# Designing a minibinder against a fungal Y3-like domain

The target was a protein containing a Y3-like glycan-binding domain, from the fungus Monilinia vaccinii-corymbosi. The site was a face of β-strands with its flanking loops, and the binder was a helical miniprotein of 75 residues.

Target sequence: MKLFNLSIFTVLSLTSSTAHADCFTTGYVGVPSLAYNQIEKICGEDLAGNLAINLSKGKCLPLQSFHYDFTIYNLKKGQNSLSVGDCVAYMKKQIACSRGGDTSYSNIGWRFVADPNAGDCLH

Starting binder: MKKVNFKGMSLEEYLEYLEKNAEKFSFEDIDPELLSPEQLKVYELFKQKAAKRKSFTAMDYIAFLRRYLQYLRSQ

This is the structural model for those sequences.
Amino acid sequence: MKLFNLSIFTVLSLTSSTAHADCFTTGYVGVPSLAYNQIEKICGEDLAGNLAINLSKGKCLPLQSFHYDFTIYNLKKGQNSLSVGDCVAYMKKQIACSRGGDTSYSNIGWRFVADPNAGDCLH
Amino acid sequence: MKKVNFKGMSLEEYLEYLEKNAEKFSFEDIDPELLSPEQLKVYELFKQKAAKRKSFTAMDYIAFLRRYLQYLRSQ
């Protein structure tokens, strides 16, 4: 007897693919809690909103001994709008990667990068 | 593809040129010997930061230069 319904298990495994981030495997180890505290402000003030074809927006967040570089890229072949809520949710997925993440989400037409690096924003 | 000598441009002019030509070049088309000292610094910083990436494009370099200038001018 098939002890386990593999089809159901496989379907459950697929549900996580839309929530993942592509984590950097090398580089500076960040501190997610420090970025989490700031990402709503950064999304609201610097990143969210309308963005024309082929454009990006970014913000460097200086922290005491390191910094995060946050970037969004419009992947659509026209104007695309990013809500503050979506900006926060998707960027948090990148921040949760210990060395940051860089993930394109073709279904919404956005790429999010959270990139911790040593030094200040000019380094 | 014609190599451009950027040495006479400010960082702002350099960014503007790259933005206007973003679809026409790759990062590898930039000749570091044709950069001013401040342009070269930004180029080398990007190379260092990008080393962790599986791939990157001219758009990634332009985004970096824009953020760098934004911060530099805010000091």

Every structure and every effect on binding described here was computed, and none was measured.

In the starting model, the binder's helix 3 lay against the target's strands, from Y73 across to G58 and K59, and reached L122 in the target's C-terminal loop. Helix 2 and the loop after it presented basic side chains to the target's D69 and D115, while E23 in helix 1 hydrogen-bonded to the target's N54. Each step mutated the baseline, meaning the best design up to that point, and was judged against it.

## Helix 3 on the strands

D60E was expected to weaken binding. The binder's D60, in helix 3, had hydrogen-bonded to the target's Y73 and formed a salt bridge with its R111. Glutamate kept the bridge but merely packed against Y73, and the binder's K52 lost its hydrogen bond to the backbone of the target's P116. The extra methylene probably carried the carboxylate past the spot where it could serve both partners. Aspartate stayed.

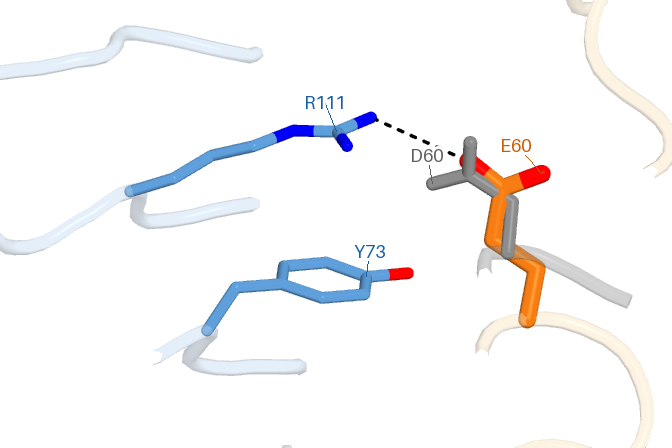
D60E beside the target's Y73 and R111, with the old side chain in gray, the new one in orange and target residues in blue. Here and below, any dashes link polar atoms that lie close in one sampled model; the text counts only contacts that most of the models share.

According to the prediction, R66L with R67M made the binder far worse at holding the target. In helix 3, R66 had hydrogen-bonded to the target's S56, including its backbone. R67 had lain along the target's G58, K59 and D69, with a salt bridge to D69 and a hydrogen bond to T71. Neither replacement could supply those polar interactions, but the variant could not be placed reliably on the target, and the loss could not be assigned to either mutation. Both were dropped.

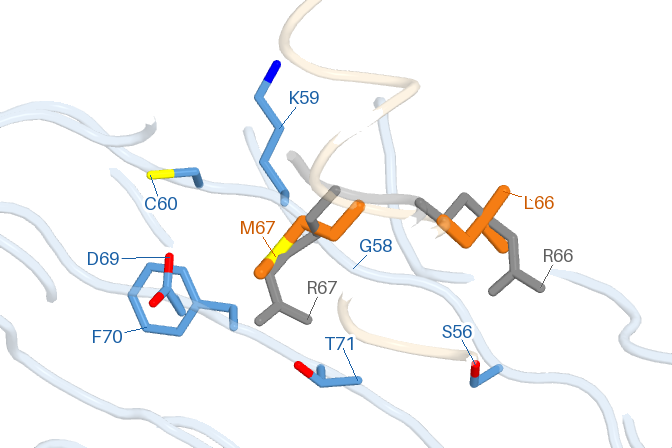
R66L and R67M, with the target's S56, G58 to C60 and D69 to T71.

For the S55N and R67Q variant, the modelled interface was also far weaker. The binder's S55, in the loop before helix 3, had made no consistent contact, and glutamine at 67 removed the charge facing the target's D69. Again no dependable binding mode emerged. A loop residue can shape the backbone without touching the target, so I could not blame R67Q alone. The baseline stood.

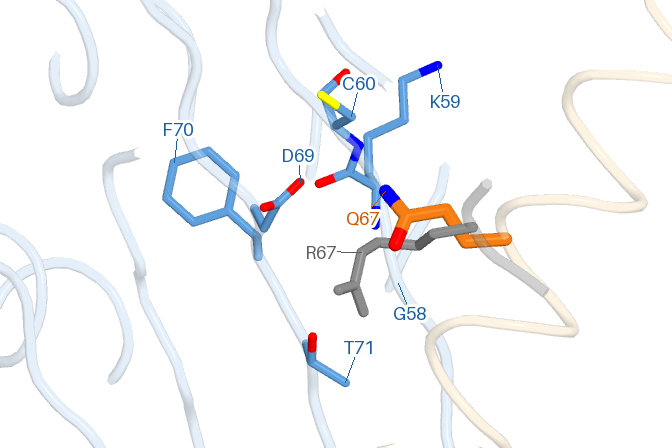
R67Q, from the pair with S55N, near the target's G58 to C60 and D69 to T71.

## Around the target's C-terminal loop

L72F was expected to lower affinity. The binder's L72, near the end of helix 3, had packed against the target's L122, and phenylalanine did the same. The contacts did not explain the loss, though a flat, rigid ring may have fitted that leucine less well. The mutation was not kept.

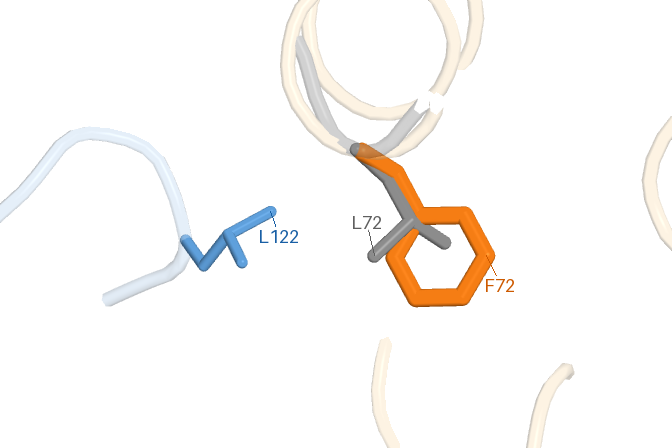
L72F next to the target's L122.

The prediction had L45K loosening the binder's hold. L45, in helix 2, had rested on the target's H123. Lysine preserved that contact, packed on the target's L122 and hydrogen-bonded to its backbone. Elsewhere, the binder's R53 gained contact with the target's F24, while K52 lost its bond to the target's P116 backbone. Perhaps that loss, or the cost of partly burying a charge, outweighed the gains. Leucine remained.

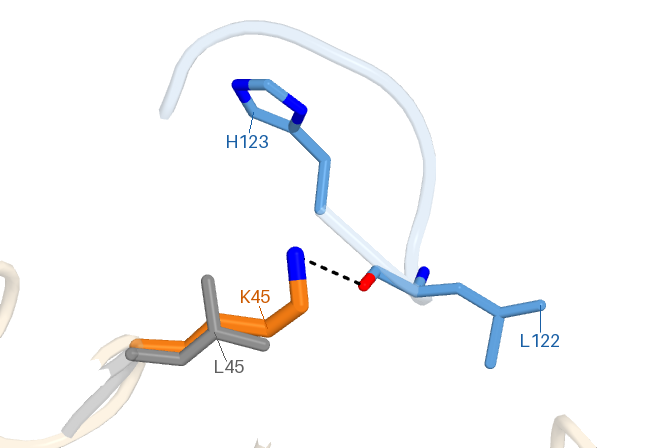
L45K with the target's L122 and H123.

For the L72I variant, the computed interface was weaker. Isoleucine only grazed the target's L122, where leucine had packed against it, and the bond from the binder's K52 to the target's P116 backbone went missing again. Branching closer to the backbone presumably gave the side chain an unsuitable shape, despite its identical size. It was set aside.

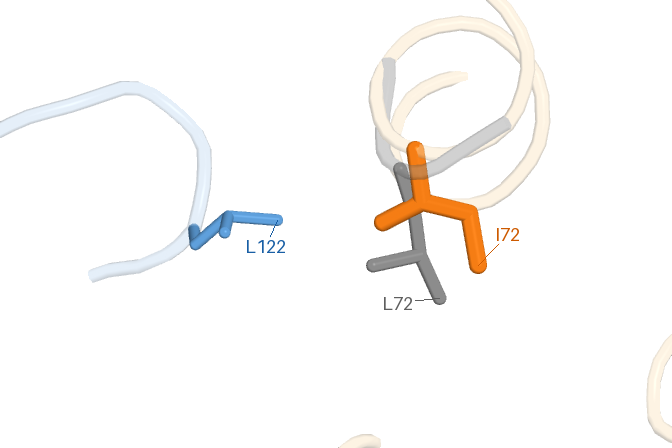
L72I beside the target's L122.

Y71L was predicted to weaken binding. The binder's Y71, in helix 3, had covered the target's C121 and L122. Leucine retained both and also reached the target's C60, so the contacts alone gave no reason for the decline. A broad aromatic face may simply have covered this nonpolar patch better. Tyrosine stayed.

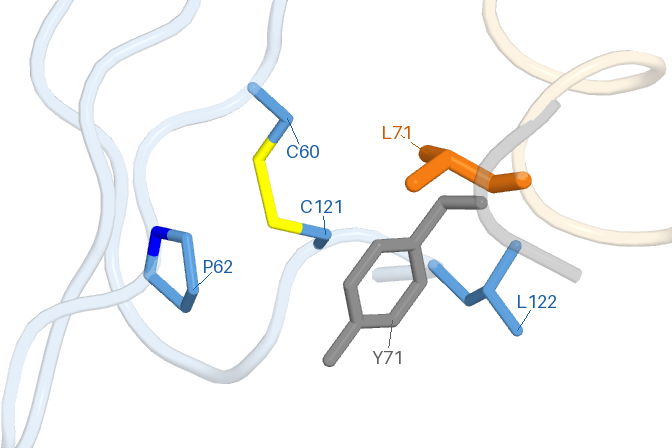
L71 of the Y71L variant among the target's C60, P62, C121 and L122.

According to the prediction, L72T made the binder worse at holding the target, and it too was discarded. Threonine, shorter and more polar than leucine, scarcely reached the target's L122. Taken with phenylalanine and isoleucine, this suggested that the position depended on leucine's particular shape as well as its hydrophobicity.

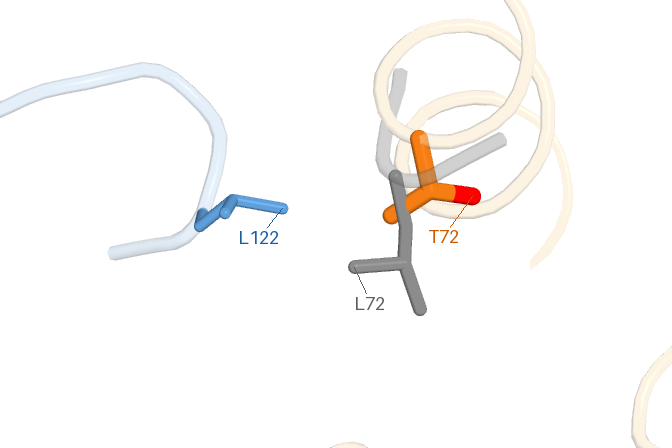
L72T and the target's L122.

With L45F and R67Y together, the modelled interface bound far worse. These put aromatic rings where the binder's leucine had met the target's H123 and where its arginine had stretched across the strands to D69. Crowding at either place was plausible, but without a trustworthy model of the complex I could not separate them. Neither was carried forward.

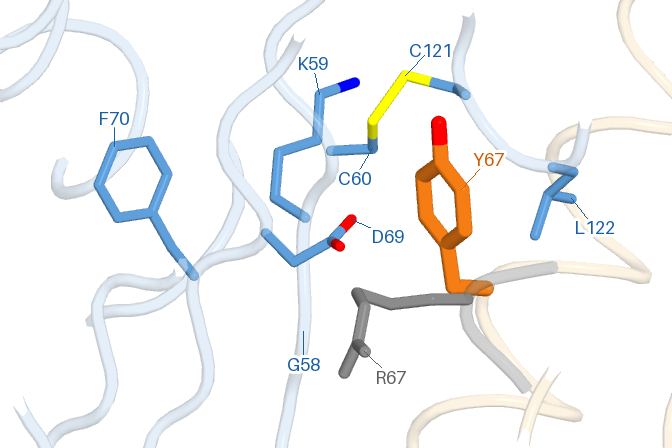
R67Y, from the pair with L45F, with the target's G58 to C60, D69, F70, C121 and L122.

Y68Q was expected to weaken binding greatly. The binder's Y68, in helix 3, had joined Y71 and L72 around the target's L122, and with glutamine there the binder no longer docked convincingly. I inferred that the ring mattered for enclosing that leucine, and possibly for the binder's own packing. Y68 was retained.

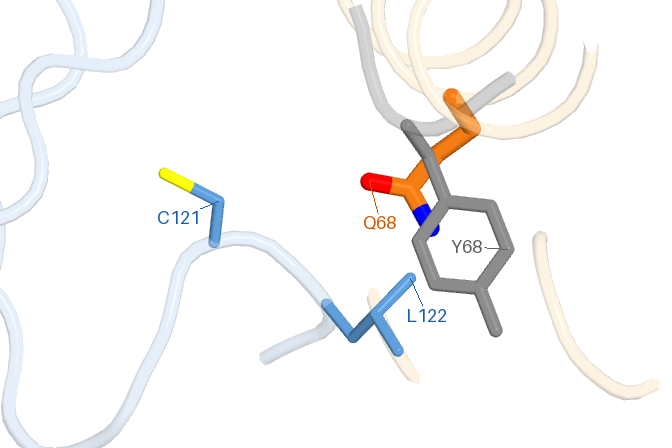
Y68Q near the target's C121 and L122.

## The binder's loop and the strand face

In the prediction, R53N left the binder far less able to hold the target. R53, in the loop before helix 3, had formed a salt bridge with the target's D115 while sitting close to the like-charged R111. Asparagine would have removed both the attraction and the repulsion, and the complex had no well-defined arrangement. Arginine's reach to the acid was apparently worth the awkward neighbor, and it stayed.

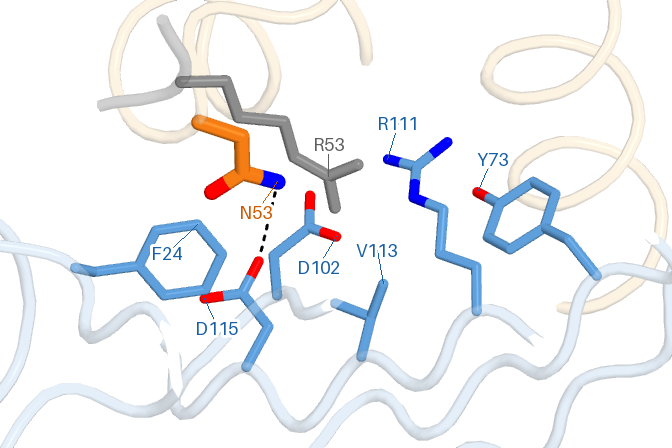
R53N with the target's F24, Y73, D102, R111, V113 and D115.

For the R67V variant, the predicted interface bound far better. Valine kept the packing on the target's G58 and K59 but gave up arginine's salt bridge to D69 and hydrogen bond to T71. The binder's K52 also gained packing against the target's D115. Glycine leaves a strand's surface open, and a compact nonpolar group probably let the helix sit snugly there, while the binder's K49 still paired with the target's D69. The earlier methionine, glutamine and tyrosine were all longer, though each had come with a second mutation. R67V entered the baseline.

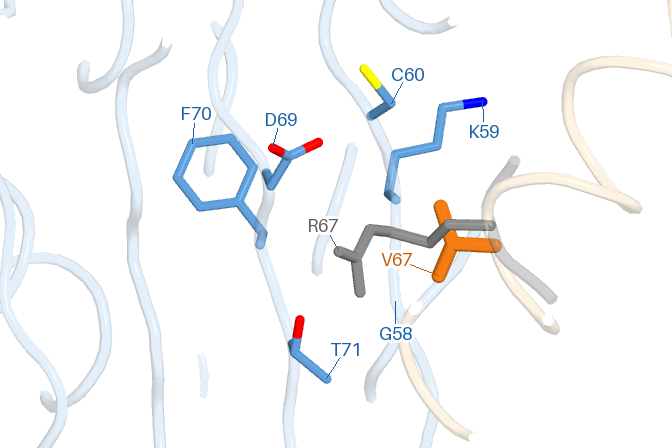
R67V over the target's G58 to C60 and D69 to T71.

R53K was expected to reduce affinity sharply. In the new baseline, the binder's R53 bridged to both D102 and D115 of the target. Lysine held only D102 and remained near the target's R111, while the binder's K52 lost its packing on D115 and its bond to the P116 backbone. As asparagine had also fared badly, the likely requirement was arginine's long, broad guanidinium group, able to span both acids. R53 was kept.

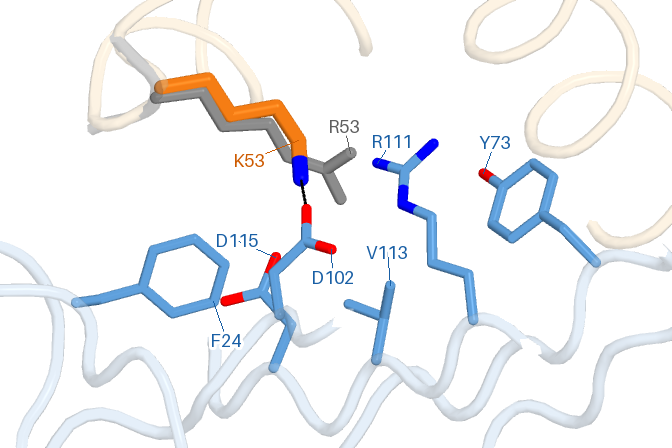
R53K with the target's F24, Y73, D102, R111, V113 and D115.

According to the prediction, A63S made the binder about as good at holding the target as before. In helix 3, serine preserved alanine's packing on the target's Y73 and added a hydrogen bond to its S56, and the binder's M59 also came against Y73. The new bond may only have repaid the cost of taking a hydroxyl out of water. The baseline kept alanine.

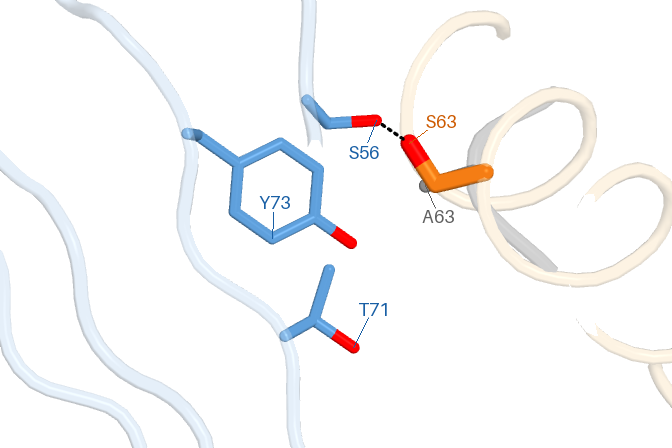
A63S among the target's S56, T71 and Y73.

For the Q70L variant, the computed interface was far weaker. The binder's Q70, in helix 3, had only brushed the target's D46 and G58, and leucine found no lasting partner. The binder's R66 lost its hydrogen bond to the target's S56, and K52 lost its hydrogen bond to N117 and its packing on D115. Such scattered losses suggested that the whole binder had shifted, although the slight original contact hardly explained so large an effect. Glutamine remained.

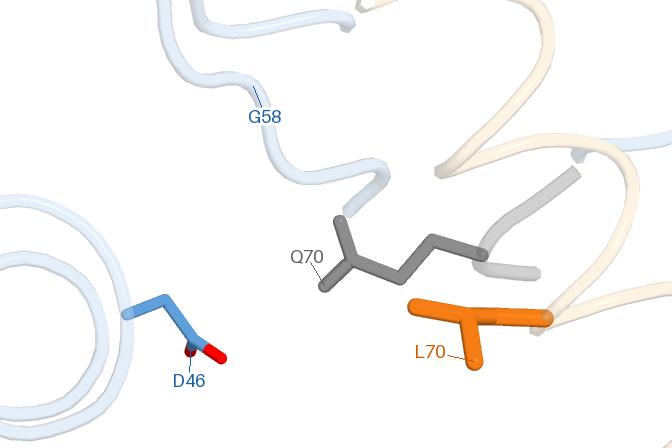
Q70L near the target's D46 and G58.

A63N with L72A was expected to weaken binding greatly. Asparagine left the target's Y73 and hydrogen-bonded to S56 and the G58 backbone, while alanine at 72 made only marginal contact with the target's L122. The binder's M59 moved from the target's N54 to L55, its D60 gained packing on Y73, and its K52 lost the N117 bond and D115 packing. Trimming L72 fitted the earlier losses there, but a larger residue at 63 could also have displaced the helix. Both were dropped.

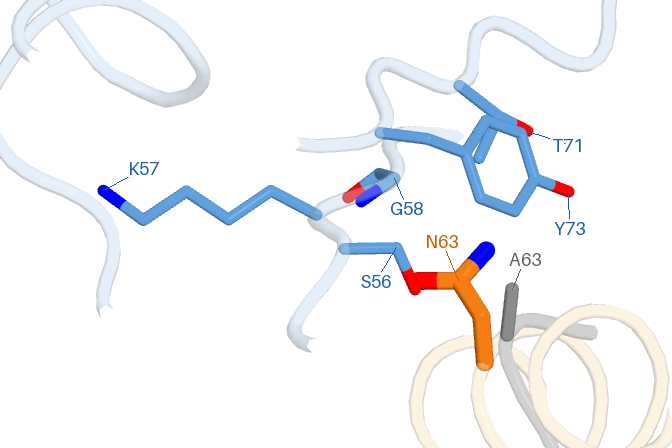
A63N, from the pair with L72A, with the target's S56 to G58, T71 and Y73.

According to the prediction, K49R with R66K made the binder better at holding the target. In helix 2, arginine kept K49's hydrogen bond to the target's H67, salt bridge to D69 and packing on N117, and added a hydrogen bond to the D120 backbone. In helix 3, lysine bonded to the backbone of the target's S56, where R66 had bonded to that serine's side chain. The binder's Q70 gained a bond to the target's G58 backbone, and M59 lost its packing on N54. Arginine's additional hydrogen-bond donors at 49 offered a plausible explanation, but neither mutation was tested alone. Both entered the baseline.

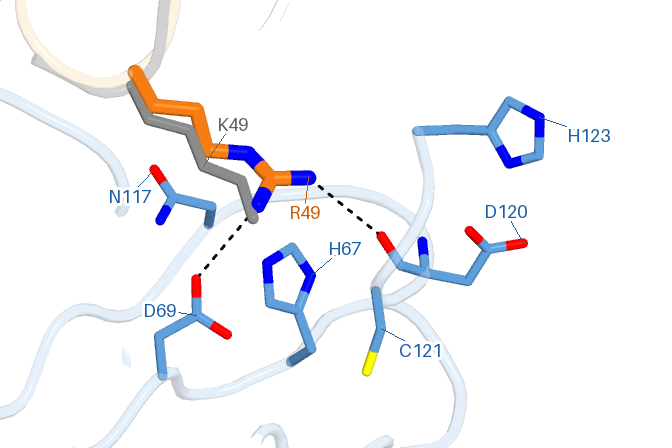
K49R, from the pair with R66K, with the target's H67, D69, N117, D120, C121 and H123.

## The complex as a whole

The best design carried K49R, R66K and R67V. It was predicted to bind far better than the starting binder, with a confidently modelled interface.

Final binder: MKKVNFKGMSLEEYLEYLEKNAEKFSFEDIDPELLSPEQLKVYELFKQRAAKRKSFTAMDYIAFLKVYLQYLRSQ

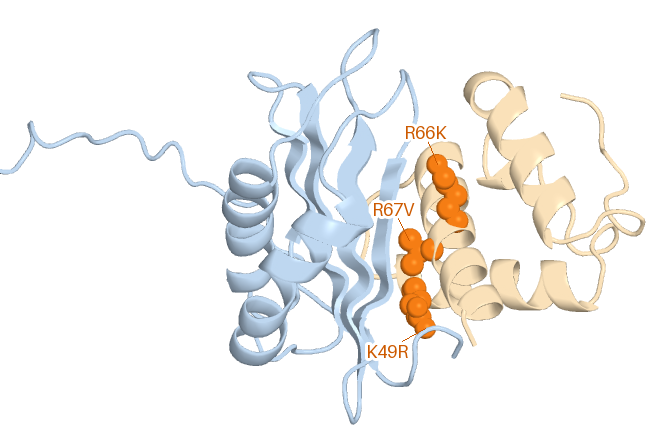
The final complex, with the target in pale blue, the binder in pale orange and the side chains at K49R, R66K and R67V as orange spheres.

## What the target wanted

The predictions favored a compact nonpolar side chain at binder position 67, where valine ended up against the target's G58, K59 and C60. Around the target's L122 they favored tyrosines at 68 and 71 and leucine at 72, with another leucine at 45 against H123. Position 63, facing the target's Y73, accepted either alanine or serine.

On the polar side, they favored arginine at 53 to span the target's D102 and D115, aspartate at 60 for Y73 and R111, and glutamine at 70 beside G58. R49 at the target's D69 and K66 at its S56 were supported only as a pair. The binder's K52 was never mutated, but its contacts with the target's D115 to N117 thinned in several designs predicted to be weaker and seemed worth preserving.

The predictions argued against a long, charged arginine at 67, against replacing the residues around the target's L122, and against a hydrophobic residue at 70. Conservative swaps such as D60E, R53K and L72I were not harmless in these models, and an added hydrogen bond did not always raise the predicted affinity.